An isoleucine on a strand, with a tyrosine and a phenylalanine as neighbours and acidic side chains nearby, marks the site considered here on Cysteine-rich CPCC domain-containing protein. Facing it is a helical minibinder of 94 residues.

Target sequence: MKHTCPCCGYKTLDEKPPGTYEICGICFWEDDEVQYRNPDYEGGANAVSLRQARGNFMKMGACDKDSLPFARKPNNEDRRDLKWKVLQERHPVDKQTRKE

Starting binder: NNSEEAKRKIKVQVKIDQVKGALNNIKKYLEGLRKTDSEDEKKWYKMAIGYLIKKAFFLIEELEEEGGEEDKEEIEELLKILKELEEEFLKAIN

All structures and binding outcomes here are computed predictions, and none comes from an experiment.

At the start, the binder's first helix presents Q18, N25, K28 and Y29 to the target, and its second presents W44, M47, Y51, L52 and K55. Each round makes one swap in the best design so far and is judged against that design. A swap is carried forward only where stated.

Round 1 makes D17G in the first helix, and the variant is expected to bind about as well as the start. The aspartate only grazes target Y21, and so does the glycine. The acidic side chain apparently contributes little to the interface.

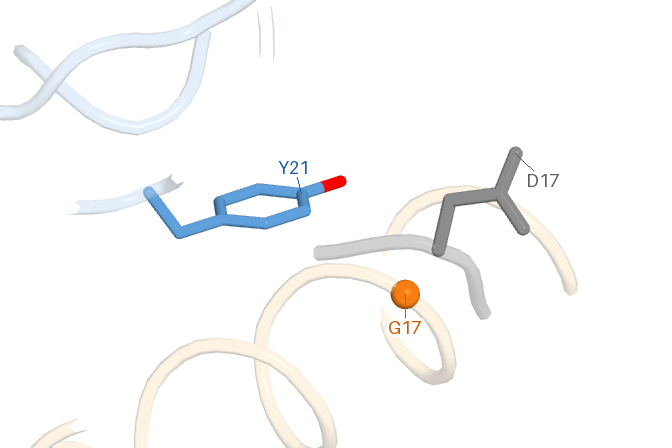
D17G beside target Y21, with the old side chain in gray, the new one in orange and target residues in blue. Each close-up shows one of several predicted models, with close polar atoms joined by dashes; a bond that most other predictions lack is treated as absent in the text.

Round 2 tries Y51F in the second helix, with no real change in predicted binding. Either ring rests against target F28. Phenylalanine is tyrosine without the hydroxyl, so the ring seems to be the useful part.

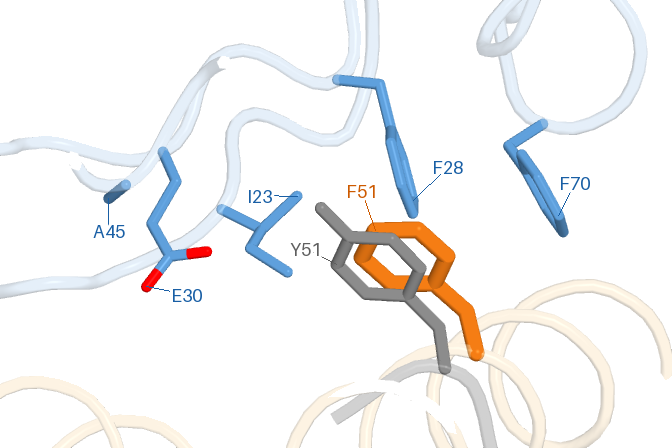
Y51F among target I23, F28, E30, A45 and F70.

In round 3, D17Y is expected to give a weaker binder. Where aspartate brushed target Y21, the tyrosine variant cannot be placed reliably, so its contacts offer no explanation. Since glycine is tolerated here, added bulk is a likelier cause than lost charge.

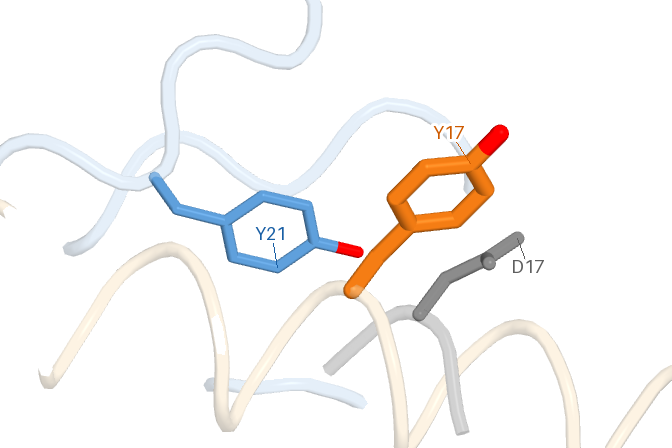
D17Y next to target Y21.

Round 4 puts Y29R into the first helix, and a far weaker binder is expected. The tyrosine hydrogen-bonds to the backbone of target I23, while the arginine variant has no dependable bound arrangement. Arginine can donate hydrogen bonds too, but its flexible, charged chain may be a poor substitute for a hydroxyl held on a rigid ring.

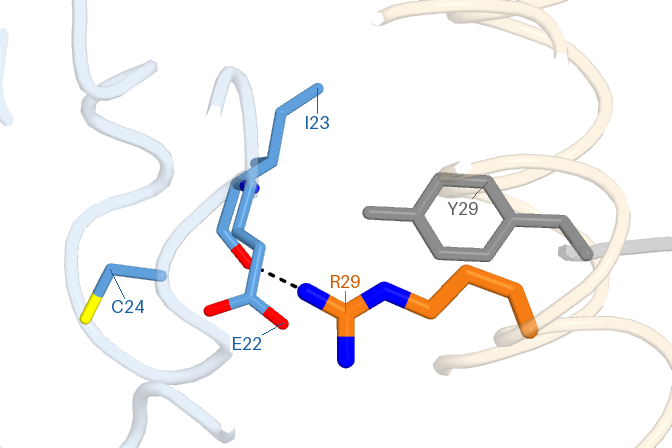
Y29R with target E22, I23 and C24.

With N25A, in the first helix, round 5 leaves expected binding essentially level. The asparagine's hydrogen bond to the backbone of target Y21 goes, and alanine hardly reaches that residue. Such a bond may be worth little overall, because both partners give up bonds to water to form it.

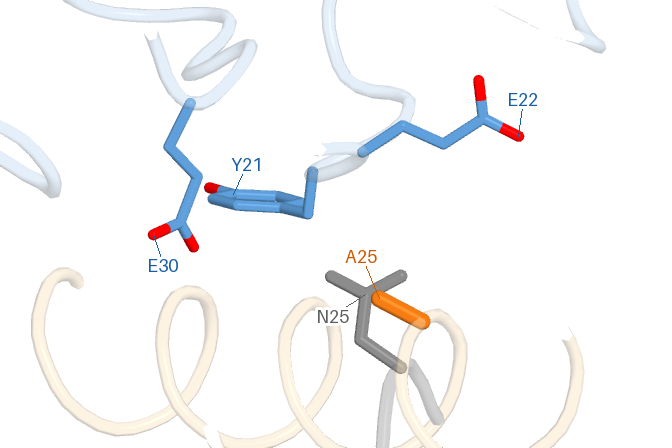
N25A near target Y21, E22 and E30.

Round 6 tests K55Y in the second helix, which is expected to make a weaker binder. The lysine forms a salt bridge with target E30, and it both lies against target A45 and hydrogen-bonds to its backbone. The variant's placement is uncertain, but a neutral tyrosine cannot replace the charge pairing, which plausibly explains the loss.

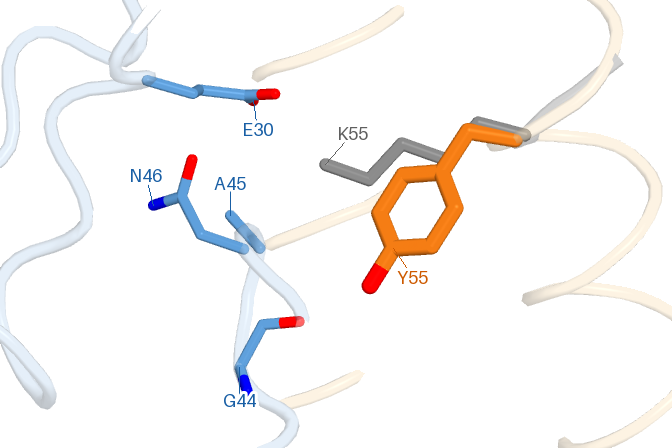
K55Y, with the variant laid onto the earlier design's pose, beside target E30, G44, A45 and N46.

Round 7 brings Q18I to the first helix, and the result is expected to be a far stronger binder. Glutamine lay against target A45; isoleucine meets both A45 and Y21, and binder N25 gains a hydrogen bond to the backbone of target T20. A branched hydrocarbon is probably easier to bury here than a polar amide. Q18I is carried forward.

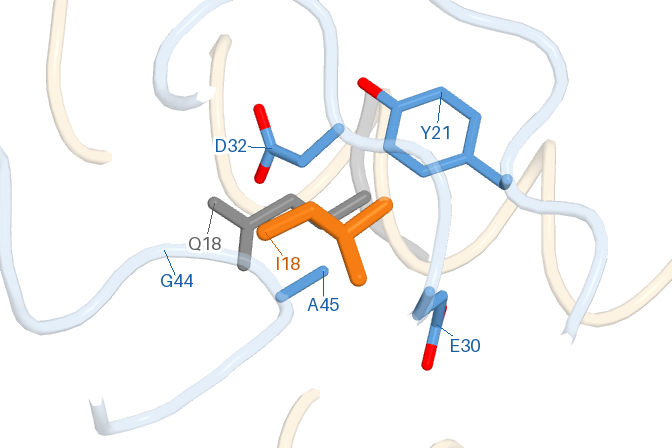
Q18I among target Y21, E30, D32, G44 and A45.

In round 8, W44Y in the second helix is expected to bind much like the best design so far. Tryptophan covers target I23 and G25, whereas tyrosine stays on G25 and hydrogen-bonds to the I23 backbone. Binder M47 also loses touch with target F28. The new bond may offset the lost packing, and W44 stays.

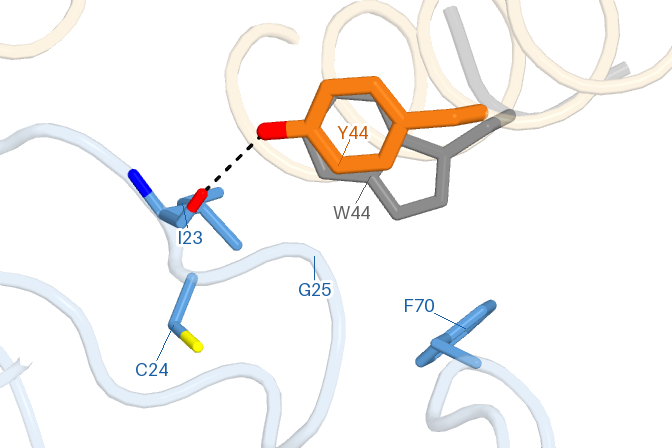
W44Y with target I23, C24, G25 and F70.

Round 9 repeats K55Y, now alongside I18, and a far weaker binder is predicted. Lysine again offers its salt bridge to target E30 and its hold on A45, and again the tyrosine variant cannot be positioned with confidence. The gain at position 18 evidently does not make this lysine dispensable.

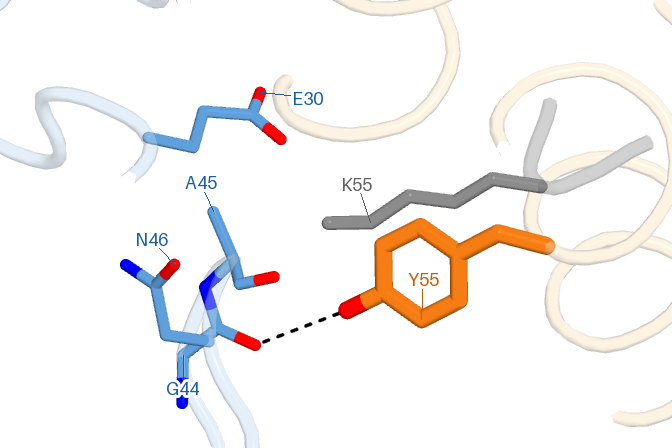
K55Y near target E30, G44, A45 and N46.

Round 10 moves to the third helix with L78F, which is expected to yield a stronger binder. Neither side chain makes lasting contact with the target. Elsewhere, binder I18 stops packing against target Y21, and binder K55 against target A45, so the contacts do not explain the gain. The larger ring might alter how the binder's own helices fit together. F78 joins I18 in the best design so far.

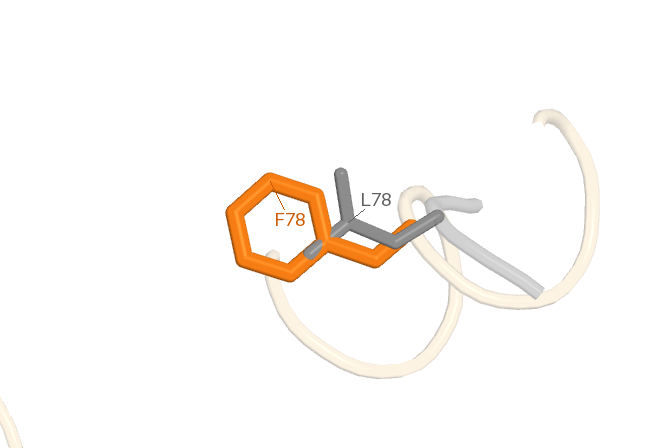
L78F, with no target residue close enough to be drawn.

Y51F returns in round 11, and predicted binding holds steady. Tyrosine now sits against both I23 and F28 of the target, and phenylalanine does the same. The hydroxyl looks optional in this background too, though removing it brings no benefit, and Y51 remains.

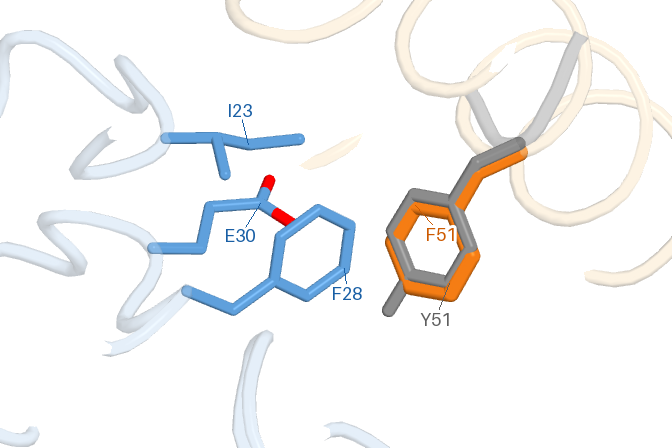
Y51F beside target I23, F28 and E30.

Round 12 applies I18Q, and this variant is expected to be a much weaker binder. Isoleucine at this stage nestles against the target loop at G44 and A45. Glutamine leans on target Y21 instead, and binder M47 loses target F28. This suggests that a nonpolar fit against the loop matters more than simply reaching Y21.

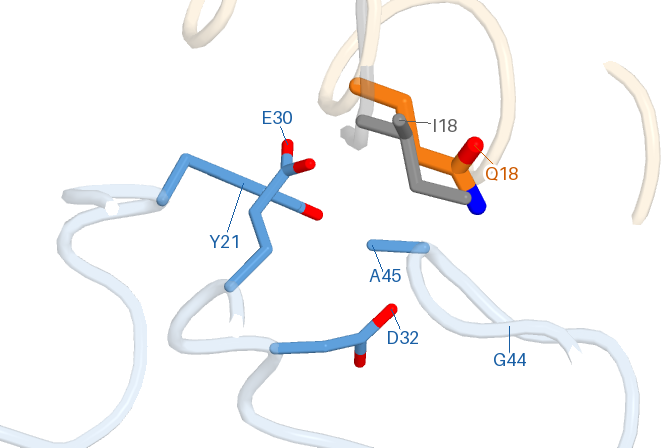
I18Q among target Y21, E30, D32, G44 and A45.

For round 13 the swap is G21Y, in the binder's first helix, and the expectation is a far weaker binder. The glycine scarcely meets the target's own Y21, while the new ring presses against it. However, binder N25 loses its bond to the target T20 backbone, and binder M47 comes away from target F28. The extra bulk probably nudges the helices out of position, so a contact gained locally costs others further away.

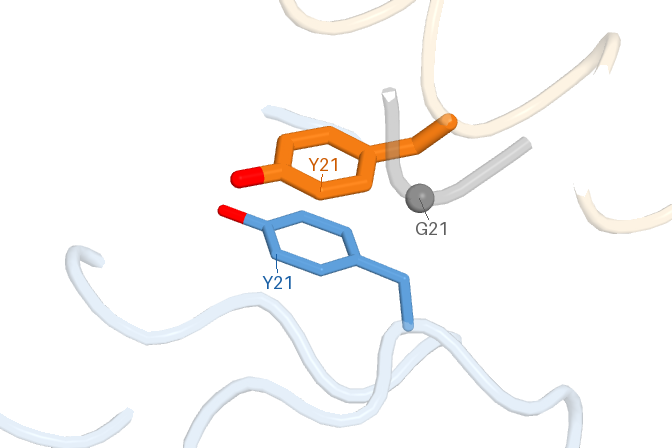
Binder swap G21Y beside target Y21.

Round 14 reverses a charge in the first helix with K28E, giving what is expected to be a far weaker binder. Lysine lies against target D14 and forms salt bridges with D14 and E22; glutamate keeps no stable contact and is presumably repelled by these acids. The links from binder N25 to target T20 and from binder M47 to target F28 disappear as well.

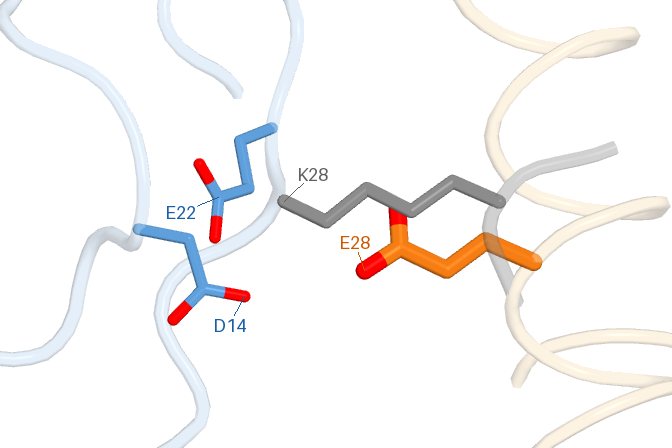
K28E with target D14 and E22.

In round 15, Y29H is predicted to make a much weaker binder. Histidine loses the hydrogen bond to the target I23 backbone and finds no consistent partner. Binder W44 shifts from target I23 to F28 and bonds to the backbone of F70, while binder N25 loses its bond to target T20 and binder K28 its packing against target D14. Taken with the arginine result, this suggests that the position needs tyrosine's particular reach and shape.

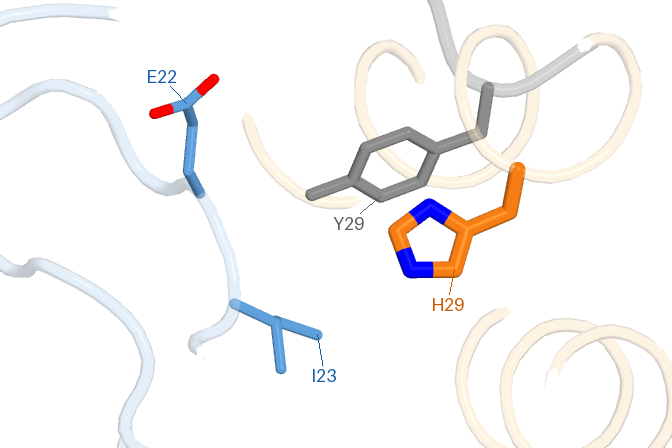
Y29H next to target E22 and I23.

Round 16 places I10F early in the first helix, and a stronger binder is expected. Isoleucine has no persistent contact with the target, but phenylalanine reaches V34, in a target helix, and Y41, in a loop. The longer aromatic side chain appears to extend the interface onto a nonpolar patch. F10 is kept along with I18 and F78.

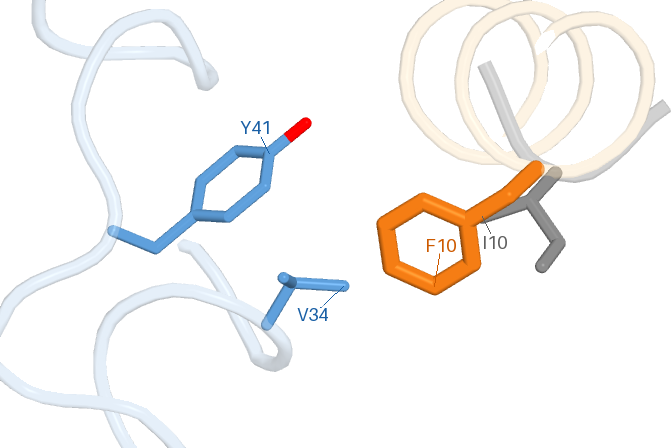
I10F with target V34 and Y41.

Round 17 tries G21K, and the design is expected to be a far weaker binder. Lysine lies against target Y21, which glycine only skims. Binder N25 loses both its bond to target T20 and its packing against E22, and binder M47 loses target F28. Tyrosine and lysine differ greatly in chemistry yet cause similar losses, which points to a shortage of room.

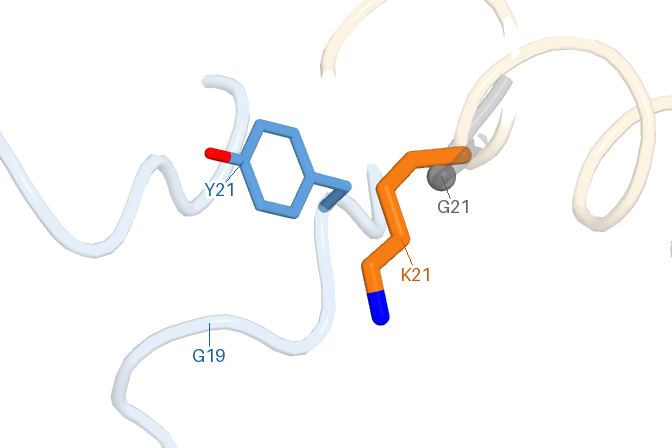
Binder swap G21K near target G19 and Y21.

Round 18 revisits I18Q with F10 present, and once more a much weaker binder is predicted. Glutamine touches target Y21 and A45, where isoleucine touches G44 and A45. Binder F10 slips off target Y41, and binder N25 off target E22. Isoleucine is favored in every background tested, perhaps because it helps seat the whole first helix.

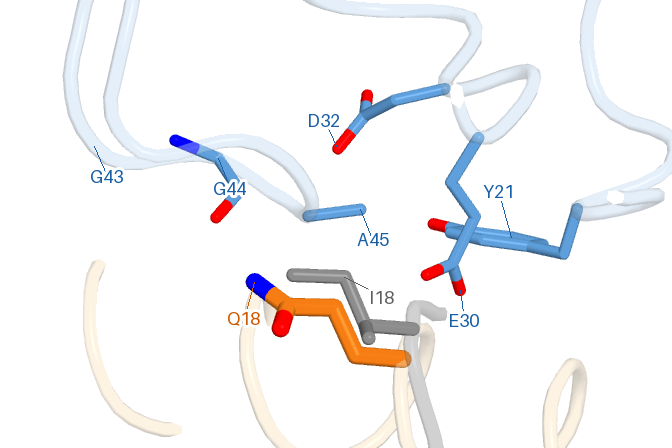
I18Q among target Y21, E30, D32, G43, G44 and A45.

Round 19 makes K11F in the first helix, and the variant is expected to be neither a stronger nor a weaker binder. Lysine has no regular target partner, and phenylalanine only brushes target Y41. Unlike its neighbour at position 10, this ring seems poorly placed to bury much surface, and K11 stays.

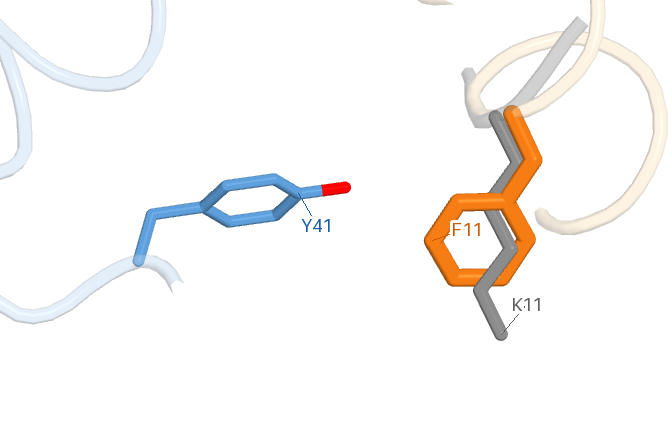
K11F beside target Y41.

The best design overall carries I10F, Q18I and L78F. It is expected to be a far stronger binder than the start, and its interface is modelled with confidence.

Final binder: NNSEEAKRKFKVQVKIDIVKGALNNIKKYLEGLRKTDSEDEKKWYKMAIGYLIKKAFFLIEELEEEGGEEDKEEIEEFLKILKELEEEFLKAIN

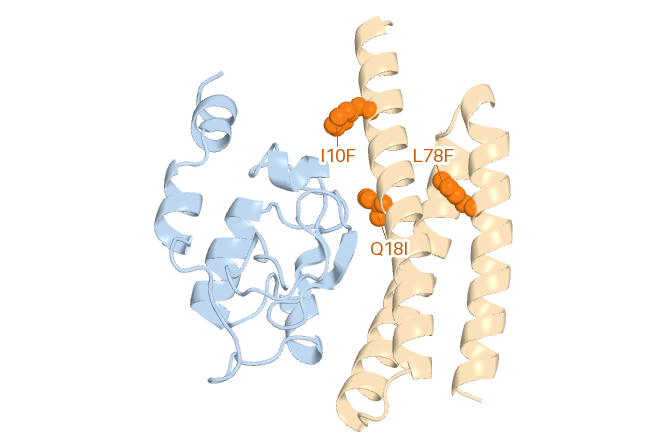
The whole final complex, with the target in pale blue, the binder in pale orange and the side chains that differ from the start as orange spheres.

Against this target, the predictions favor nonpolar packing framed by positive charges. On the binder's first helix, they prefer isoleucine at position 18 against target G44 and A45, and phenylalanine at 10 against V34 and Y41. On the second, binder W44, M47, Y51 and L52 cover the target surface formed by I23, G25, F28 and F70. Tyrosine serves about equally at 44 and phenylalanine at 51, while 47 and 52 are untested. Away from the interface, phenylalanine is preferred to leucine at 78, for reasons the contacts leave open.

Among polar interactions, the predictions favor binder K28 facing target D14 and E22, binder K55 facing E30 and the A45 backbone, and binder Y29 reaching the I23 backbone. Binder N25 bonds to the backbone of target T20 and Y21, although alanine is tolerated there in the starting design. The changes to avoid, by the same predictions, are a large side chain in place of glycine 21, tyrosine at 17 or 55, glutamine at 18, an acid at 28, and arginine or histidine at 29.